Side-chain replacements in an antibody against a Leptospira protein

The target was the PF14091 domain protein from Leptospira alstonii: MGFIHLQVESKILSIAGTRFKERIRTLKKEGWKTELAFCDLLGIEGDPYQALYDLRFFSKEELRNFIFKSVFFSTPDKLRET

The starting antibody Fv, numbered sequentially along each chain, was: VH: QVQLVESGGGVVQPGRSLRLSCAASGFTVEDHNMHWVRQAPGKGLEWVAIIEAEGGNKYYADSVKGRFTISRDNSKNTLHLQMNSLRAEDTAIYYCARTVIFIYSGKIHIAMGVWGQGTTVTVSS VL: QSVLTQPPSVSEAPRQRVTISCSGSSSKFEDYDINWYQQFPGKAPKLLIYYNSKRRSGVSDRFSGSKSGTSASLAISGLQSEDEAYYYCAALDESRNRWVFGGGTKLTVL

Co-folded model of the target and the binder:
């Protein structure tokens, strides 16, 4: 039962703009596994299942900042401390 | 299949301008933080500039601030570096690079994980 | 002034082990996450190590990284001639919104 990573995916989609959603649909239509599509679009390397699972600790605001990929705003350690 | 290819380098005199291009394939430039990094002959790597995904915020090394402009053309999926008022010390190989993200132990870690092969700029009188 | 300092060169015999150091001159160094890049002559840099000690997927376990409060190290065991390259440490200086690189270390396998 991998439903924690599915809950993370749903939260990301609820925050994401139309462009992100369309890109996910396109990659899935091309045969990508969902976890791979999310990680590819977000620029995440490593095990895609574990990476999405590890995002479960992020608040909605932390995920929003991460989705917009600001290199100068968000480290998980700083966000988790607040 | 993720690839970056730089172009637009050349030999120019001091005070002149050059525009570098970086063509991306296998991913969309708009979705990622993108960099320029340079390397003078026989020297180490020097980070030059970043443009952030989506918001397009830009940051520069002090050595180029006010003279160089990083930009992207989303319709062509390209990154650019406009270099004005070139100086001899700007002579270098210029690489474009993309941020990659690692998630480990509930933490985000970043590095420049995708690189082009570079384009050479020589500023010489 | 977060300058990352590396020795200009190191050398070692084949099949031996070498370490390359990276140190910072400021208290900020403890807060840095150190990345390591390999660069062959005429080629682009290649990311080997992120977060001080984590190998990127596909990097040989002959490469390892470590960090203490005052320095970081890249170790290469079982040295091979194809390991001859320049090696750079790097960190994001969040306070200045910039990446910093060490000066680079040329590895020679004798």
């Amino acid at each position: 039962m991998g439903f924690i990573h599915l809950q993370v995916e749903s939260k990301i989609l609820s925050i994401a703009g139309t462009r992100f959603k369309e890109r996910i649909r396109t990659l899935k239509k091309e045969g990508w596994k969902t976890e791979l599509a999310f990680c590819d679009l977000l620029g995440i390397e490593g095990d895609p299942y574990q990476a999405l699972y590890d995002l479960r600790f992020f608040s909605k605001e932390e995920l929003r900042n991460f989705i917009f990929k600001s290199v100068f705003f968000s480290t998980p350690d700083k966000l988790r401390e607040t | 299949q993720v690839q970056l290819v730089e172009s637009g380098g050349g030999v120019v005199q001091p005070g002149r301008s050059l525009r570098l291009s970086c063509a991306a394939s296998g991913f969309t430039v708009e979705d990622h933080n993108m960099h320029w990094v340079r390397q003078a002959p026989g020297k180490g790597l020097e980070w030059v500039a970043i443009i952030e995904a989506e918001g397009g915020n830009k940051y520069y090394a002090d050595s180029v601030k006010g003279r160089f402009t990083i930009s992207r053309d989303n319709s062509k999926n390209t990154l650019h570096l406009q270099m004005n008022s070139l100086r001899a010390e700007d002579t270098a190989i210029y690489y474009c690079a993309r941020t990659v993200i690692f998630i480990y132990s509930g933490k985000i870690h970043i590095a420049m994980g995708v690189w082009g092969q570079g384009t050479t700029v020589t500023v010489s009188s | 002034q977060s300058v990352l300092t590396q020795p200009p060169s190191v050398s070692e015999a084949p099949r031996q082990r070498v370490t390359i150091s990276c140190s910072g001159s400021s208290s900020k160094f403890e807060d840095y996450d150190i990345n390591w890049y390999q660069q062959f002559p005429g080629k682009a840099p290649k990311l080997l190590i992120y977060y001080n000690s984590k190998r990127r997927s596909g990097v040989s376990d002959r490469f390892s990284g470590s960090k203490s409060g005052t320095s970081a190290s890249l170790a290469i065991s079982g040295l091979q001639s194809e390991d001859e390259a320049y090696y750079y440490c790097a960190a994001l200086d969040e306070s200045r919104n910039r990446w910093v690189f060490g000066g680079g270390t040329k590895l020679t396998v004798l």

All structures, and every gain, loss or lack of change described here, were computational estimates rather than measurements.

The first variant, heavy H32Y in CDR-H1, came out behind the starting design in the prediction. The histidine had formed a hydrogen bond to target K69, which the larger tyrosine may have been unable to reproduce. The variant could not be placed reliably on the target, so its contacts were unknown. The starting design remained the baseline.

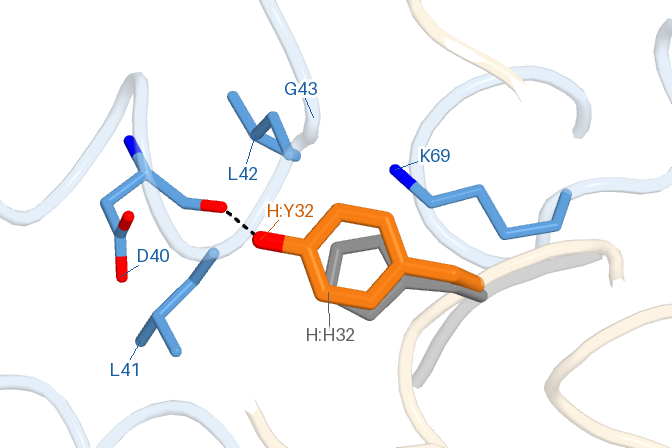
Heavy H32Y near target D40, L41 and K69, with the old side chain gray, the new one orange and target residues blue. The close-ups each come from a single predicted structure, whose polar contacts are dashed; the text follows the consensus of the predictions, so the two can differ.

Heavy D31P, Y59D and F102L, together with light L92Y, were predicted to diminish binding. Heavy D31 had formed salt bridges with target R19 and R23 and a backbone hydrogen bond to K69. Heavy F102 had rested against target E45, while heavy Y59 and light L92 only grazed target F72. Removing the aspartate's charge was a plausible cost, but no dependable model of the complex emerged to test that idea.

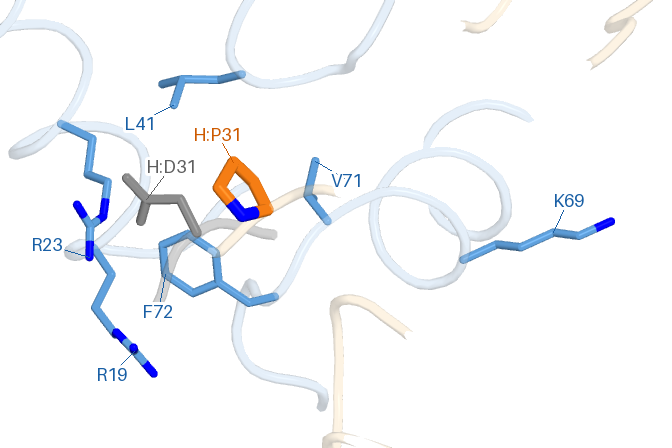
Heavy D31P near target R19, R23 and K69.

Pairing heavy H32D with heavy F102L was computed to be unfavorable. An aspartate might have been expected to attract target K69, yet the binding arrangement was again uncertain. Each replacement altered a position that had already changed in a lower-ranking variant, so neither could be singled out.

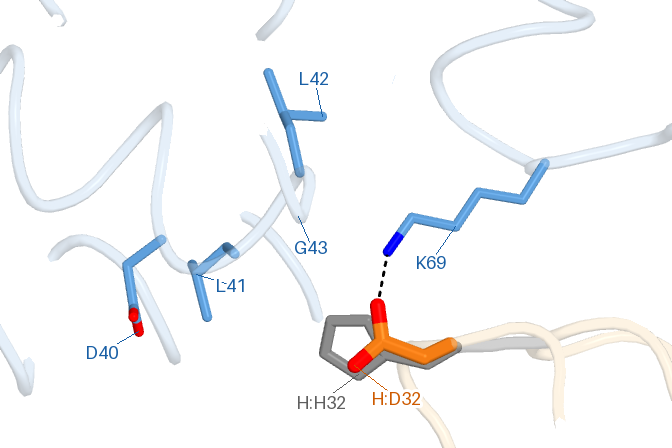
Heavy H32D near target D40, L41 and K69.

Heavy T28A with light N97I came out ahead in the prediction and became the baseline. In CDR-H1, alanine gave up the threonine's hydrogen bond and close contact with target R23. In CDR-L3, isoleucine brushed target F72, as asparagine had, and also L79. Heavy I101 gained contact with target K69, while heavy D31 lost its backbone hydrogen bond there. These exchanges did not clearly explain the gain, but they suggested that the threonine's bond was dispensable.

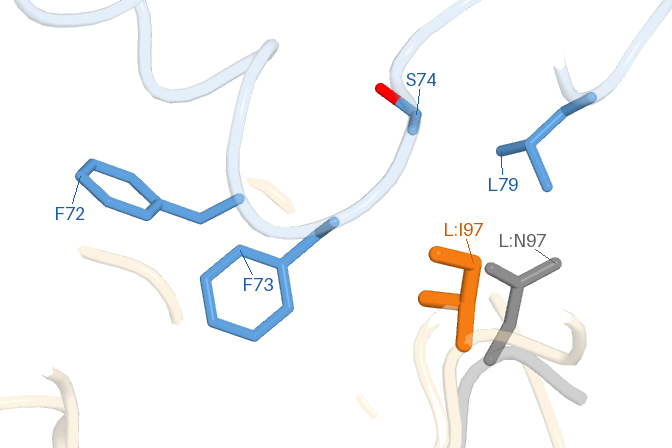
Light N97I near target F72, F73 and L79.

A variant with heavy N33S, Y59W and I101V and light L92A ranked lower. At heavy 101 in CDR-H3, valine preserved the backbone hydrogen bonds to target G43 and E45 and the packing against I44 and F66, adding G43 but losing K69. The other new side chains touched the target weakly or not at all. Heavy E54 traded contact with target F68 for a salt bridge to R19, and heavy I103 lost target A51. Thinner packing may have outweighed the added salt bridge.

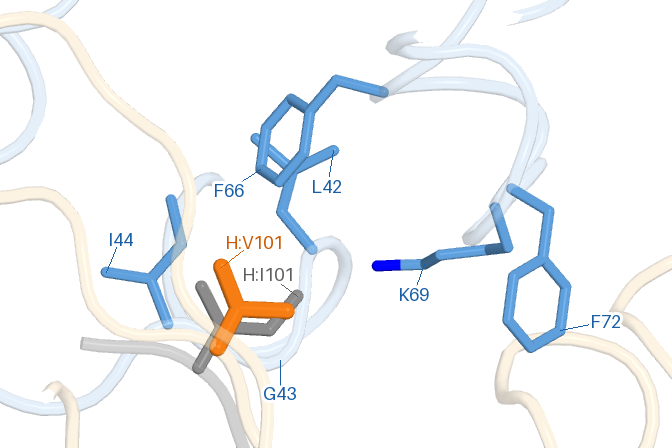
Heavy I101V near target G43, I44, F66 and K69.

Heavy E52G in CDR-H2 was predicted to be tolerated, ranking about level with the baseline, and was not kept. The glutamate had only skimmed target K69 and S70, and glycine stayed marginally in touch with K69. The antibody shifted on the target, and heavy I103 lost contact with target A51. The acidic side chain apparently contributed little, despite the nearby lysine.

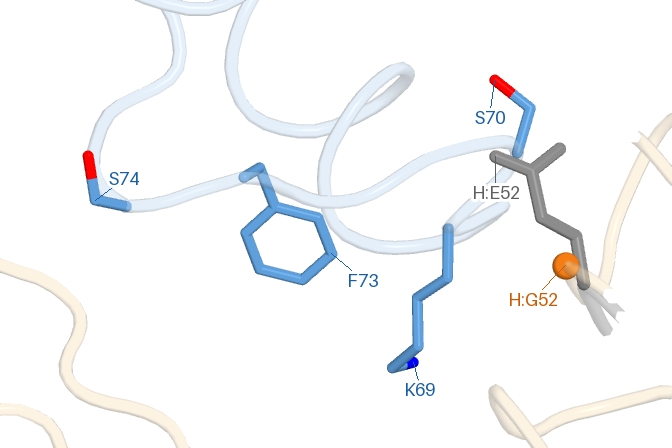
Heavy E52G near target K69 and S70.

Heavy E52S, Y59I and I101L, with the reversion light I97N, were predicted to be advantageous, and all passed into the baseline. Where tyrosine had made no lasting contact, heavy I59 lay against target V71 and F72. Light N97 and heavy I50 also closed on F72, while heavy S52 grazed target K69 and V71. Heavy L101 kept the backbone bonds and target I44 but exchanged F66 and K69 for I67, and heavy I103 gained target D54. Enclosing the hydrophobic ring of F72 was a likely benefit, although no single replacement could be credited.

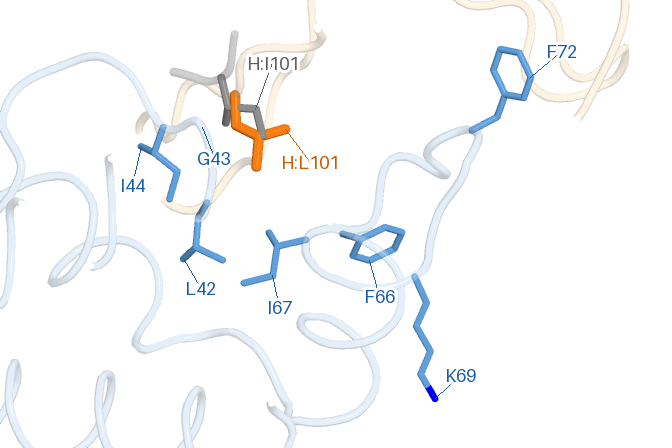
Heavy I101L near target I44, F66, I67 and K69.

Light E94S in CDR-L3 was predicted to boost binding and was carried forward. The glutamate had lain against target F73 and hydrogen-bonded to the backbone of S74, whereas serine barely reached S74. The lost contacts did not account for the improvement. One possibility was that holding a charge beside an aromatic ring had cost more in lost hydration than the hydrogen bond repaid.

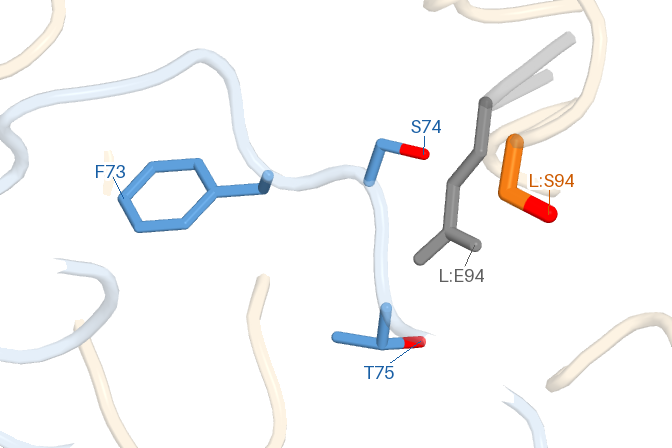
Light E94S near target F73 and S74.

The combination of heavy S52T, F102P, I103V and I110S ranked far lower, and its position on the target was unresolved. In the baseline, heavy S52 met target F72, heavy F102 met E45, heavy I103 met I44, D54 and L55, and heavy I110 met F73. The replacements stripped hydrophobic bulk from CDR-H3, and proline may also have distorted the backbone beside heavy L101.

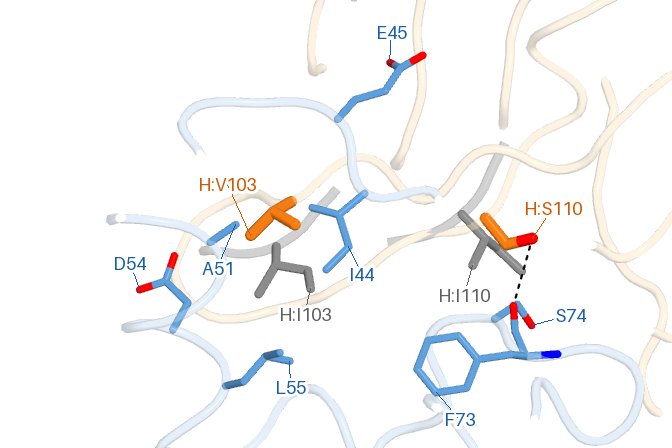
Heavy I103V and I110S near target I44, D54, L55 and F73.

Heavy D31S, S52N, G106E and I110T were together predicted to be very damaging. Serine at heavy 31 lost the salt bridges to target R19 and R23 and the backbone bond to K69. Heavy N52 added a hydrogen bond to the K69 backbone, and heavy T110 still met target F73. Heavy E106 pressed against target F57, bringing a negative charge where glycine had lightly touched D54 and hydrophobic residues. Elsewhere, heavy L101 traded target I67 for G43, heavy E30 lost packing with target R19, and light L92 lost target F73. The charge changes and looser packing were all plausible causes.

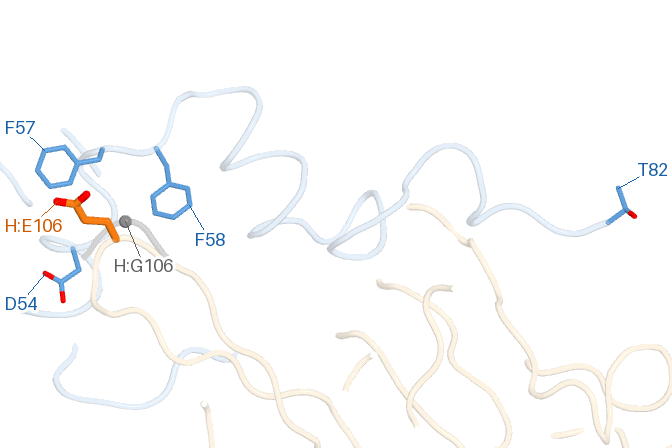
Heavy G106E near target D54, F57 and F58.

Heavy V100R with heavy K107Y, both in CDR-H3, came out far behind in the prediction. Arginine kept the valine's contact with target E45 and added a salt bridge, and light R56 also came to rest against E45. At heavy 107, a faint contact with target F58 gave way to equally faint ones with T75 and D77. These contacts offered no obvious reason for so large a decline.

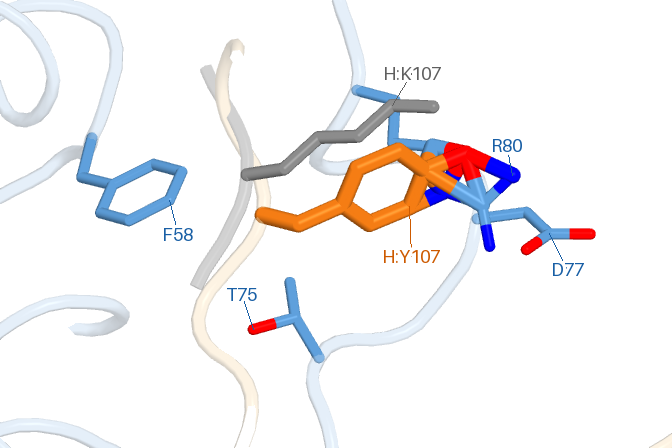
Heavy K107Y near target F58, T75 and D77.

On its own, heavy K107Y was computed to be unfavorable, though less so than the pair. Like the lysine, tyrosine only brushed target F58, and it also grazed D77. Heavy E54 gained target K69, but heavy L101 lost target I67 and heavy I110 lost target F73. The ring may have unsettled the loop's packing without finding a good site of its own.

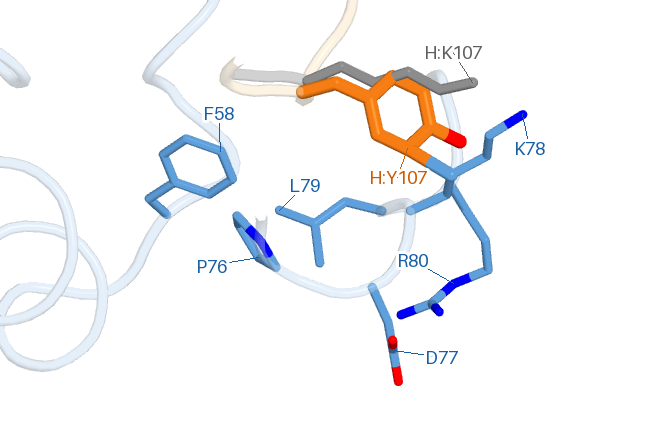
Heavy K107Y near target F58 and D77.

Heavy D31T combined with light L92F ranked lower. Threonine replaced the aspartate's interactions with packing against target F20 and a hydrogen bond to the L41 backbone. Light F92 reached target F72 as well as F73. CDR-H1 gained further contacts, including a salt bridge from heavy E30 to target R23, while heavy L101 lost target I67. Every variant lacking heavy D31 had fallen behind, suggesting that its charge mattered, although it was never replaced alone.

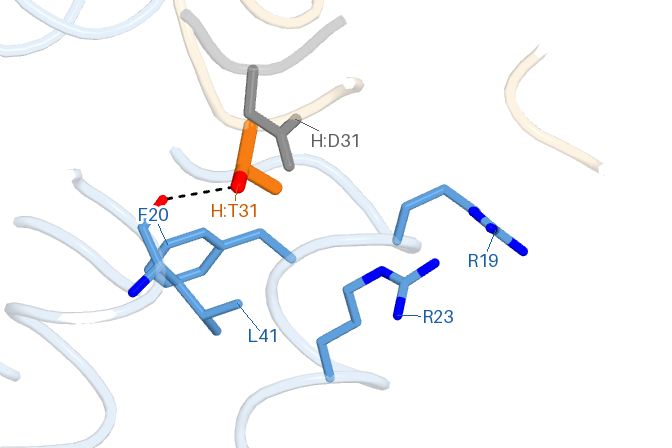
Heavy D31T near target R19, F20, R23 and L41.

Heavy V100R by itself was predicted to diminish binding sharply, enough to account for much of the decline seen when it was paired. The salt bridge to target E45 formed again, but heavy L101 lost target I67 and heavy I110 lost target F73. Light R56 already paired with E45, so a second arginine probably added little while crowding the site where CDR-H3 bonded to the target backbone.

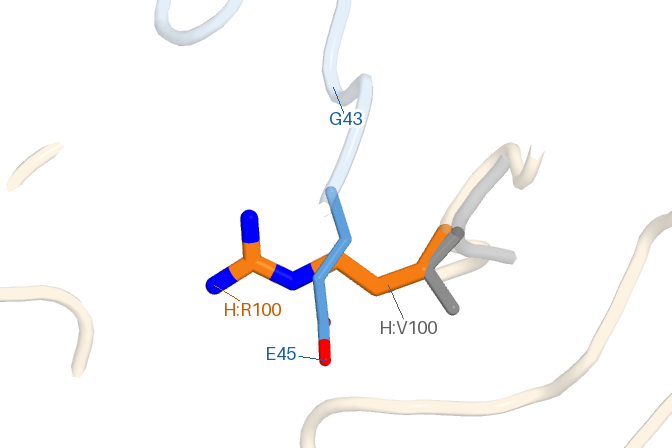
Heavy V100R near target G43 and E45.

The reversions heavy I59Y and L101I came out behind in the prediction. Tyrosine still contacted target F72. Isoleucine retained the backbone bonds but met target F66 instead of I67, and heavy I108 lost target L55. At least one of heavy I59 and L101 therefore seemed to be useful, perhaps through a better fit of shapes.

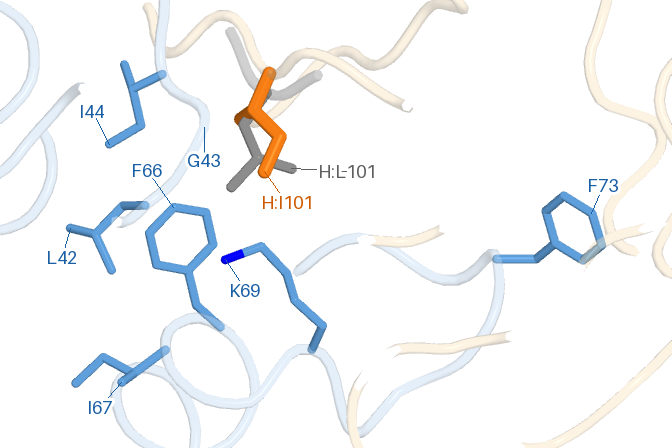
Heavy L101I near target I44, F66 and I67.

Heavy E30S with heavy Y104E was computed to be strongly unfavorable. At heavy 30, packing and a salt bridge with target R19 were reduced to a hydrogen bond. At heavy 104, glutamate touched target D54 as lightly as tyrosine had, but now set like charges together. Either effect could have contributed.

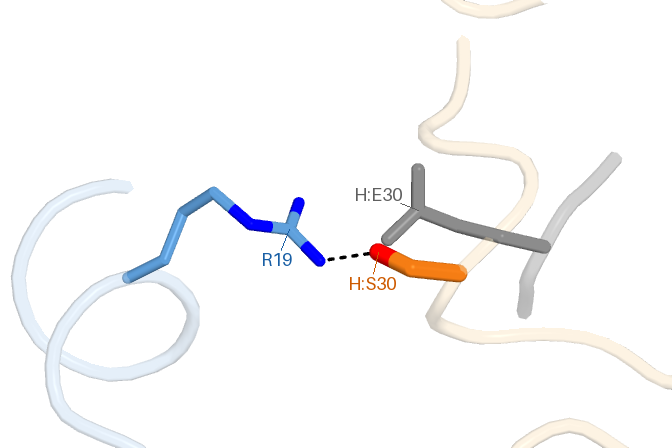
Heavy E30S near target R19.

The best design carried heavy T28A, E52S, Y59I and I101L and light E94S. It ranked far higher than the start, with a confidently predicted interface, and its sequence was: VH: QVQLVESGGGVVQPGRSLRLSCAASGFAVEDHNMHWVRQAPGKGLEWVAIISAEGGNKIYADSVKGRFTISRDNSKNTLHLQMNSLRAEDTAIYYCARTVLFIYSGKIHIAMGVWGQGTTVTVSS VL: QSVLTQPPSVSEAPRQRVTISCSGSSSKFEDYDINWYQQFPGKAPKLLIYYNSKRRSGVSDRFSGSKSGTSASLAISGLQSEDEAYYYCAALDSSRNRWVFGGGTKLTVL

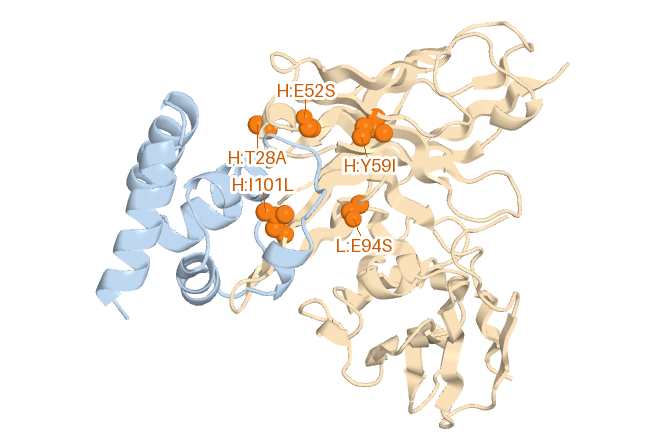
The final complex, with the target pale blue, the antibody pale orange and side chains differing from the start shown as orange spheres.

For this target, the predictions favored a hydrophobic CDR-H3 anchored by backbone hydrogen bonds from heavy L101 to the target loop at G43 and E45. Heavy L101, I103 and I108 supplied aliphatic packing across target I44, L55, F58, F66 and I67, while heavy V100 and F102 lay against target E45. Target F72 was enclosed by heavy I50, S52, N57 and I59 and light N97, and target F73 by heavy I110 and light L92. Compact aliphatic or neutral polar side chains suited this aromatic patch, with serine preferred to glutamate at light 94.

The favored charges were acidic heavy E30 and D31 facing the helical target residues R19 and R23, and light R56 facing target E45. The predictions argued against arginine at heavy 100, tyrosine at heavy 107 and replacing heavy H32. Less directly, because the replacements came in groups, they discouraged new acids near target D54 and smaller hydrophobic side chains in CDR-H3. An added salt bridge or hydrogen bond was no assurance of better predicted binding, particularly when nearby packing was lost.